# Changing a minibinder against a Nakamurella PASTA domain-containing protein

Our target is a PASTA domain-containing protein from Nakamurella: MSRTVVTVPDVVGAGYADARRVAVAAGLLVVGVAPDGTPVPDDSAGLVVEQDPLPGEALRAGDTLQLRVGRPPGGDREPRDPDPLTHTGHGVPTDPPAERTDPDDDPDLVPA

We start from this minibinder: SRRERRKAMYKRAIKGLADMLKELKEKAPPELRPVVEKVISMVENGDPRVEETKAEVKERMKDHPDLRDYVMFILNNYSYYIEKLKAM

Structure prediction before any mutation:
């Protein structure tokens, strides 16, 4: 039951989701943080811009690899534009009707 | 050494940024491709004059906010890596 030594993978420059998958497969826990220190979602579209510890250093299985995730494309405070990750508006109804007063303009305008 | 591993990590990351820009250039409007090429050249050459390039991107791409924001994201990461390499 002793914890296996894990060589820290090199994930800087990778997408966060891929980096998370690689680190978890190596037996590490992952904490992703935005530049302001807030946690990022596991499926963040950002890139890993820094990691701690460095690639090639040693951790034990179950230890945490901290990944700093760059700001996603599309601005920090304006979730109006869909990210270039080809979201089709699915996943987050960030355009809730917002209590729009009109009765959904047209089904054709809700392409799926 | 640890320092050398960190330098290699930053250099690989910078190369990845250049690759992202090359893919972006294929999709950029033709009038903006020269700007994207300028950014690619800056990144590949390790040019430290990032702030002038950021200003040019903001002005030249003001009518394409998605493209502008993507290039600015790349430039901000490039600036971070250049500052880290310089401090080493």
């Amino acid at each position: 039951m002793s914890r296996t030594v894990v060589t820290v993978p090199d994930v800087v420059g990778a997408g966060y989701a891929d980096a998370r998958r690689v680190a978890v497969a190596a037996g590490l826990l992952v904490v992703g943080v935005a530049p302001d220190g807030t946690p990022v979602p596991d499926d963040s579209a950002g890139l890993v811009v820094e990691q701690d510890p460095l690639p090639g250093e040693a951790l034990r299985a179950g230890d945490t690899l901290q990944l700093r995730v760059g700001r996603p494309p599309g601005g920090d405070r304006e979730p109006r534009d869909p990210d270039p990750l080809t979201h089709t508006g699915h996943g987050v109804p960030t355009d809730p009707p917002a209590e729009r007063t009109d009765p959904d303009d047209d089904p054709d305008l809700v392409p799926a | 050494s640890r320092r050398e591993r960190r330098k290699a990590m930053y250099k690989r990351a910078i190369k990845g940024l250049a690759d992202m820009l090359k893919e972006l250039k294929e999709k950029a409007p033709p009038e903006l491709r020269p700007v994207v090429e300028k950014v690619i050249s800056m990144v590949e050459n390790g040019d430290p004059r990032v702030e002038e390039t950021k200003a040019e991107v903001k002005e030249r791409m003001k009518d394409h906010p998605d493209l502008r924001d993507y290039v600015m994201f790349i430039l901000n990461n490039y600036s971070y890596y250049i500052e880290k390499l310089k401090a080493m």

Every structure and binding outcome here comes from computation, not measurement.

## R2K

We begin on the binder's first helix, where R2 lies against target L54 and forms a salt bridge with E57. Against the target, R2K makes for a worse predicted binder, with no reliable bound arrangement. Lysine keeps the charge, so arginine's reach and broad tip may matter.

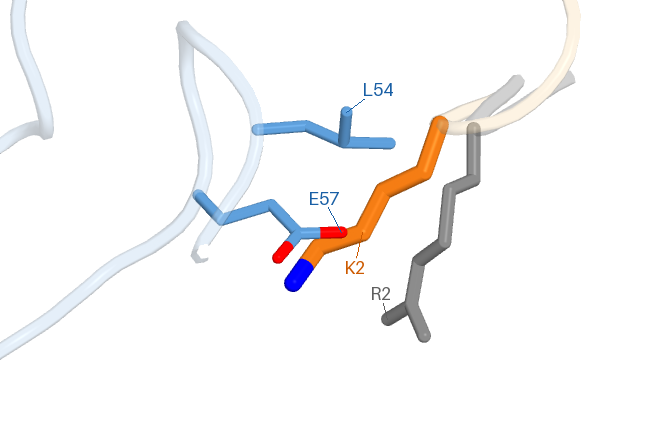
R2K overlaid on the earlier pose, with the old side chain gray, the new one orange, and target L54 and E57 blue. These views use one predicted model apiece and draw its polar contacts as dashes; a bond that most other predictions lack is treated as absent in the text.

## K84R

On the fourth helix, binder K84 has no lasting target contact. Relative to the best design so far, K84R gives a roughly equivalent predicted binder. The pose shifts, but arginine finds no steady partner either, and we keep the starting design.

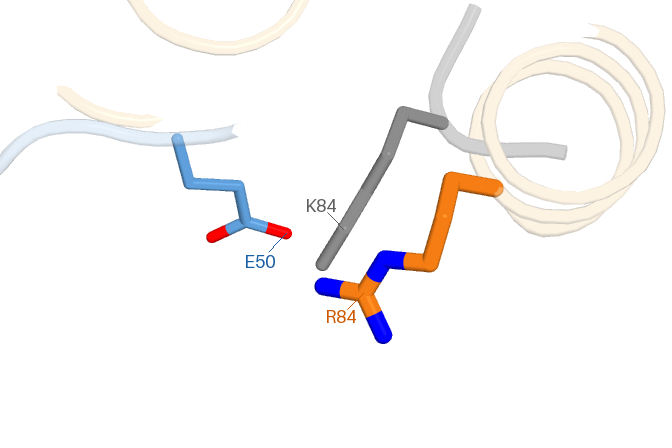
K84R, shown with target E50.

## E37Q/Y80W

Binder E37, on the second helix, has no steady partner, while Y80 rests on target E50 and hydrogen-bonds to it. Introducing E37Q/Y80W lowers the predicted affinity, and no dependable pose emerges. Losing tyrosine's hydroxyl is a plausible cause, though we cannot separate the two changes.

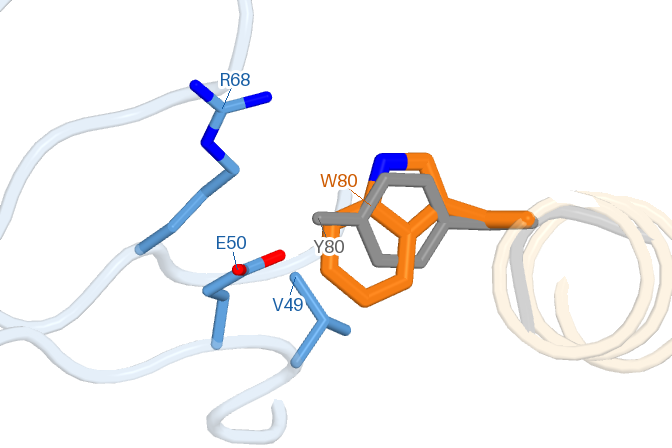
Y80W overlaid on the earlier pose, with target V49, E50 and R68.

## G16R/E23A

Neither G16 nor E23, on the binder's first helix, steadily touches the target. For the G16R/E23A mutant, the computed strength of binding grows. A23 stays unengaged, but R16 forms a salt bridge with target D10, hydrogen-bonds to the backbone of D10 and V12, and lies against G13. That grip on the loop probably explains the gain, although G16R is never tested alone. We carry both changes forward.

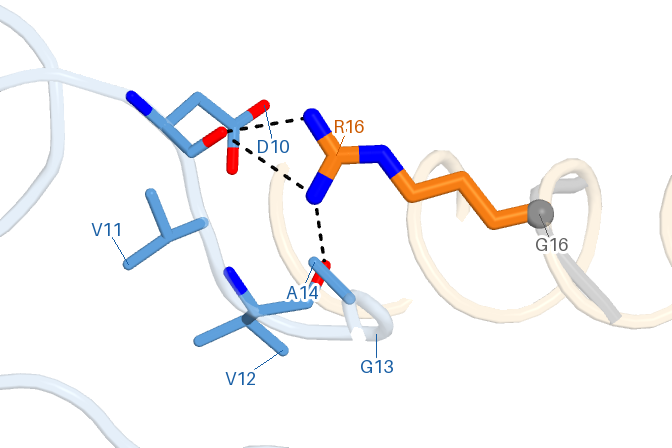
G16R with target residues D10 through A14, the old binder overlaid on the new pose.

## R6F

Binder R6, also on the first helix, leans on target L54. Next to the best design so far, the R6F mutant is predicted to bind worse. Phenylalanine still meets L54, so the contacts do not explain the loss.

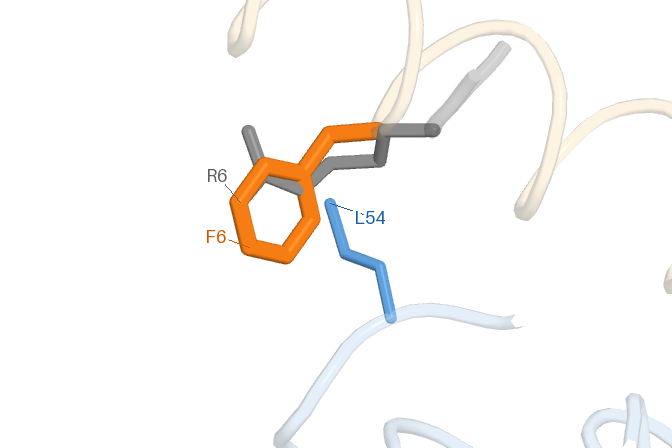
R6F beside target L54.

## A13V

Further along that helix, binder A13 sits against target V12. A13V makes for a far worse predicted binder. The mutant has no convincing pose, which suggests that a branched side chain cannot fit so close to the target's loop.

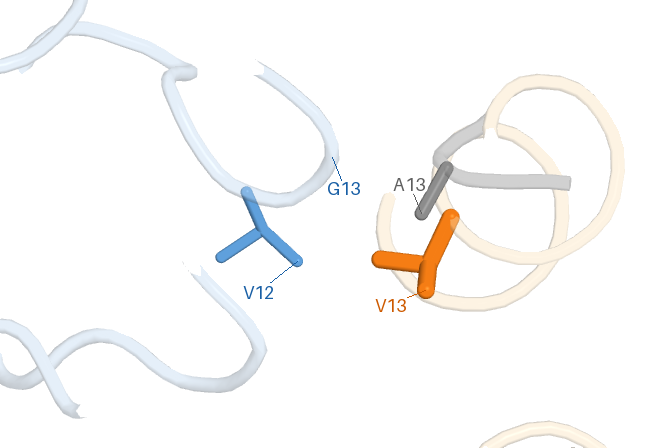
A13V with target V12 and G13.

## A13G

Now A13G removes the binder methyl group that touches target V12. Relative to the best design so far, this gives a far better predicted binder. Glycine only grazes V12, but the pose shifts: binder M9, N77 and Y80 gain contacts with target E50, V49 and R68, respectively. Less bulk apparently lets both helices settle against the target. We keep A13G.

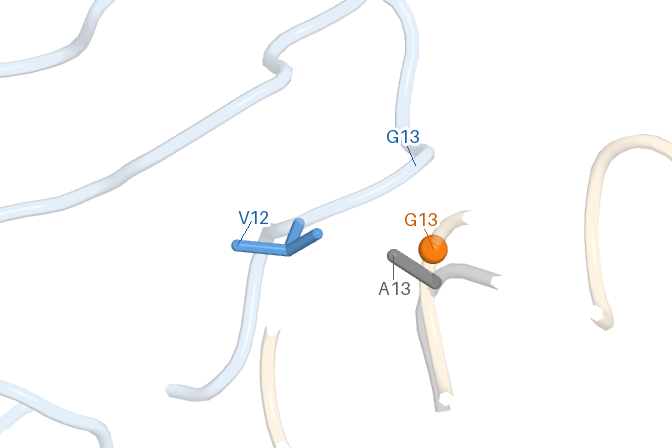
A13G with target V12 and G13.

## R6A/L24Y

On the first helix, binder R6 now forms a salt bridge with target E50 besides touching L54, while binder L24 brushes target P97. Introducing R6A/L24Y sharply lowers the predicted affinity and leaves the pose uncertain. Alanine is presumably too short to replace arginine's contacts, though the added tyrosine may also interfere.

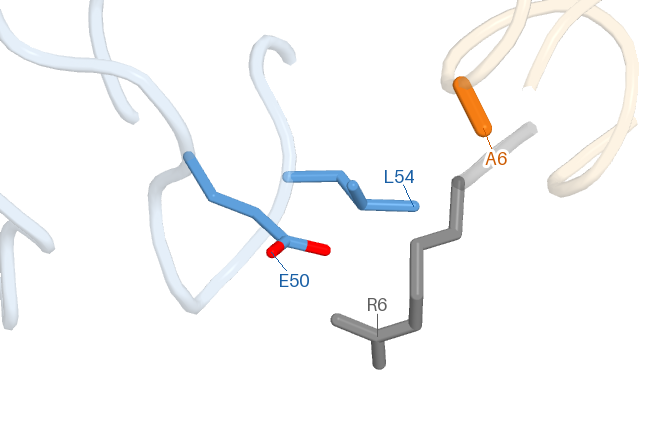
R6A with target E50 and L54.

## R16M

Binder R16 pairs with target D10, hydrogen-bonds to the V12 backbone, and lies along V12 and G13. For the R16M mutant, the modelled strength of binding shrinks greatly. Methionine retains only the contact with target G13. This loop seems to need charge and hydrogen-bond donors, which a long, greasy side chain cannot supply.

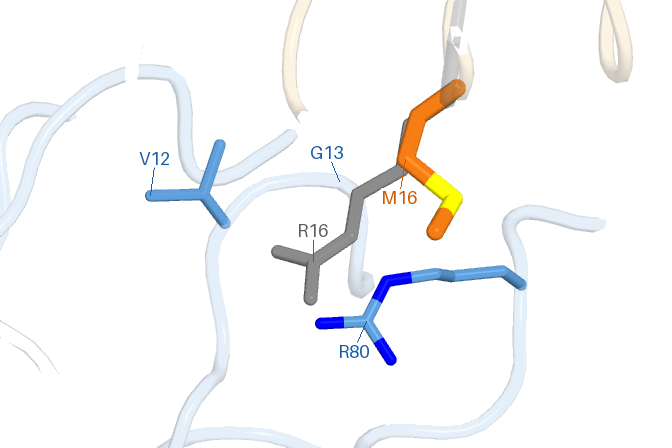
R16M with target V12, G13 and R80, the old binder overlaid on the new pose.

## M72E/K84H

On the fourth helix, binder M72 rests against target D76, and binder K84 grazes target E50. Next to the best design so far, M72E/K84H is expected to bind worse. H84 still grazes E50, while E72 puts a negative charge beside D76. Repulsion is a likely contributor, even though binder K54 gains a salt bridge to that aspartate.

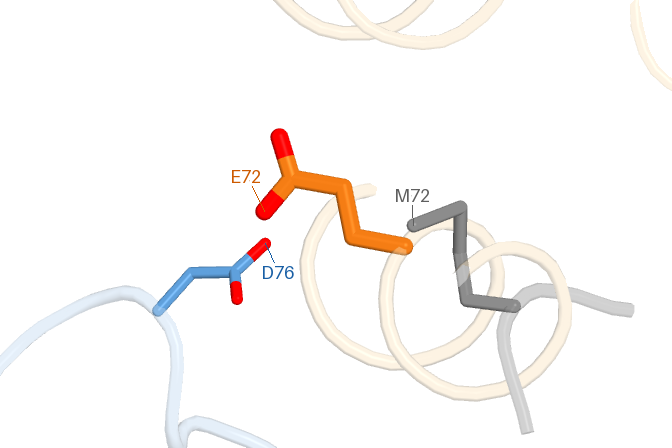
M72E beside target D76.

## D66N/N77F

On the same helix, binder D66 has no steady partner, while N77 nestles against target L47 and V49. D66N/N77F makes for a far worse predicted binder, with no trustworthy pose. Those neighbours are hydrophobic, but a phenyl ring may be too large for the space. We cannot rule out an effect of D66N.

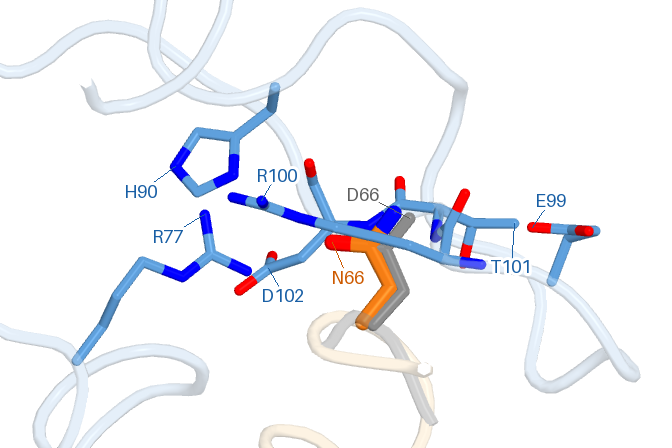
D66N overlaid on the earlier pose, with target R77, H90 and E99 through D102.

## Y81M/K84R

Near that helix's end, binder Y81 touches target V12 and V49, and binder K84 skims target E50. Relative to the best design so far, Y81M/K84R gives a better predicted binder. M81 keeps both valine contacts, while R84 has no steady partner. Flexible methionine may fit the valines better. K84R alone made little difference earlier, which supports that reading, although in a different background. Both changes go forward.

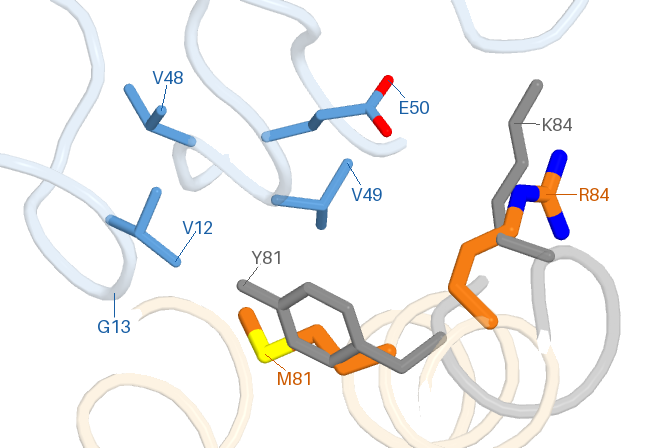
Y81M/K84R with target V12, G13, V48, V49 and E50.

## F73Y/Y80H

Binder F73, on the fourth helix, lies against target G46, L47, P72 and P73. Binder Y80 contacts target P35, V49, E50 and R68, hydrogen-bonding to the last two. Introducing F73Y/Y80H greatly lowers the computed affinity, and no clear pose remains. An extra hydroxyl may crowd the first site, or the shorter histidine may miss its partners at the second.

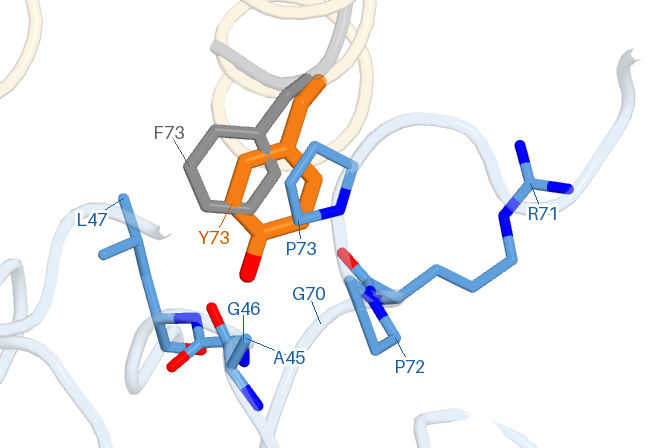
F73Y overlaid on the earlier pose, with target A45 through L47 and G70 through P73.

## P65I

Binder P65, early in the fourth helix, makes no lasting contact. For the P65I mutant, the predicted strength of binding stays about the same. Isoleucine only brushes target R77, probably too lightly to matter, so we keep proline.

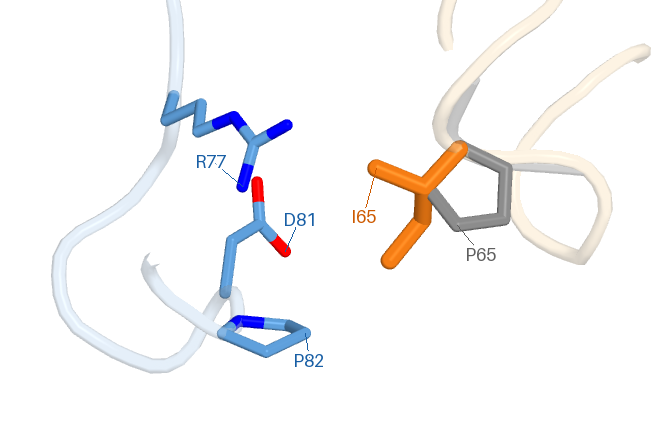
P65I with target R77, D81 and P82, the old binder overlaid on the new pose.

## G13L/P65Q

The binder's G13 lightly touches the target's V12 and G13, while binder P65 has no steady partner. Next to the best design so far, G13L/P65Q is predicted to bind far worse. Q65 stays unengaged. L13 reaches target V12 and V49, but the pose shifts: binder R16 loses its salt bridge to target D10, and binder R6 and M9 leave target L54 and P55. As with valine, bulk here probably displaces the helix.

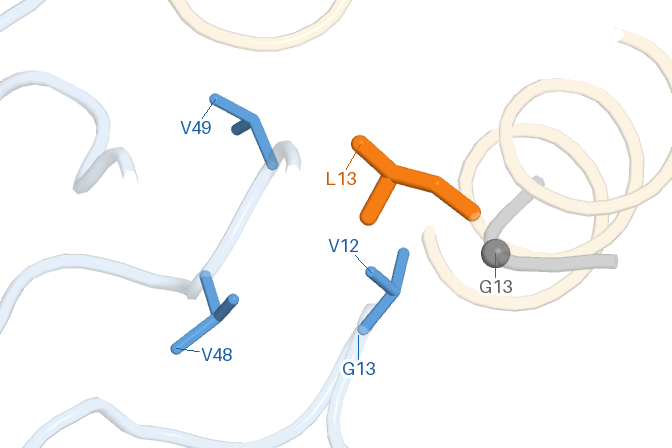
G13L with target V12, G13, V48 and V49.

## R68W/D69H

On the fourth helix, binder R68 sits near the like-charged target R77. Binder D69 forms a salt bridge with that arginine and touches target G74. R68W/D69H makes for an essentially unchanged predicted binder. W68 has no steady contact, and H69 keeps only G74. Losing a repulsion may offset losing an attraction. We keep neither change.

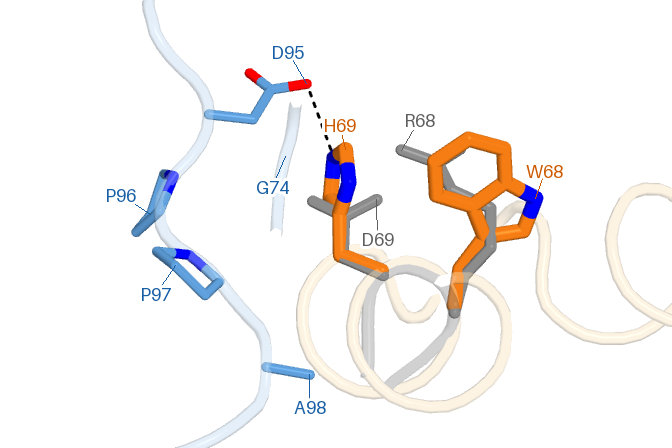
R68W/D69H with target G74 and D95 through A98, the old binder overlaid on the new pose.

## Y10F/D69Y

Binder Y10, on the first helix, touches and hydrogen-bonds to target E50, while binder D69 engages target G74 and R77. Relative to the best design so far, Y10F/D69Y gives a poorer predicted binder. F10 meets E50 without the hydrogen bond, and Y69 moves onto target P73 and P79. The previous mutant tolerates losing D69's salt bridge, so the missing hydroxyl is a reasonable suspect, though unproven.

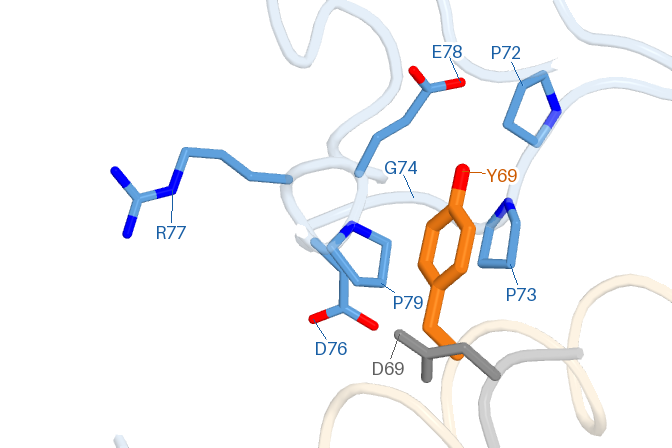
D69Y with target P72 through G74 and D76 through P79.

## D66W/M81T

Binder D66 now rests on target D83 and P84, and binder M81 on target V12 and V49. Introducing D66W/M81T lowers the expected affinity. W66 finds no steady partner, and T81 scarcely reaches V49. Threonine is probably too short and polar to cover the valines, though either change could contribute.

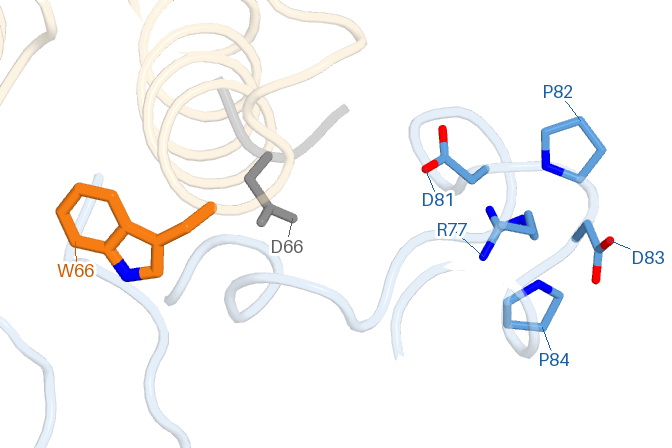
D66W with target R77 and D81 through P84.

## K62D/D66K

Binder K62 lies in a loop without steady target contact, while D66 touches target D83 and P84. For the K62D/D66K mutant, the computed strength of binding persists at about the same level. D62 stays unengaged, and K66 instead meets target D104, with a backbone hydrogen bond. One peripheral contact seems to replace another, and we keep neither change.

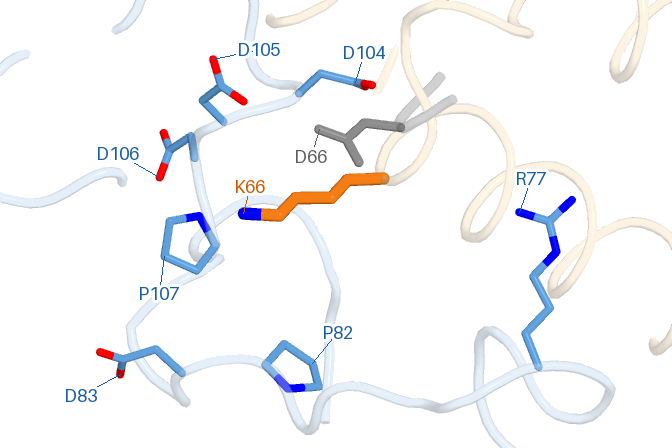
D66K with target R77, P82, D83 and D104 through P107.

## What this target wants from a binder

The best design overall carries A13G/G16R/E23A/Y81M/K84R. It has a confidently modelled interface and is predicted to bind far better than the start.

Here is its sequence: SRRERRKAMYKRGIKRLADMLKALKEKAPPELRPVVEKVISMVENGDPRVEETKAEVKERMKDHPDLRDYVMFILNNYSYMIERLKAM

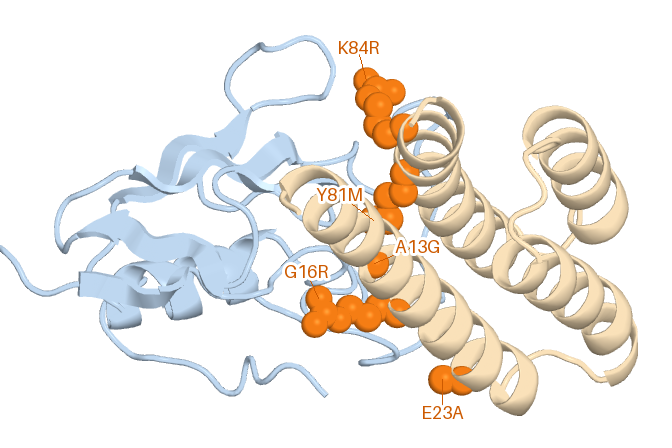
The final complex, with the target pale blue, the binder pale orange, and side chains that differ from the start as orange spheres.

On the binder's first helix, the predictions favor glycine at 13, facing target V12, and arginine at 16, holding target D10 and the loop backbone. They also favor arginines at 2 and 6, which lie on target L54, with the former reaching the acidic D52 and E57. Binder M9, never varied, supplies hydrophobic contact in between.

On the fourth helix, the evidence comes mostly from paired changes. The predictions favor phenylalanine at 73 against target L47, P72 and P73, a compact asparagine at 77, and methionine at 81 over target V12 and V49. They also favor keeping the binder's tyrosines at 10 and 80, which hydrogen-bond to target E50 from both helices.

They argue against bulk at binder position 13 and against losing the charged, hydrogen-bonding tip at 16. More tentatively, they disfavor a large ring at 77, a short polar residue at 81, and an acid at 72 beside target D76. The changes we see at binder positions 62 through 69 bring no predicted gain.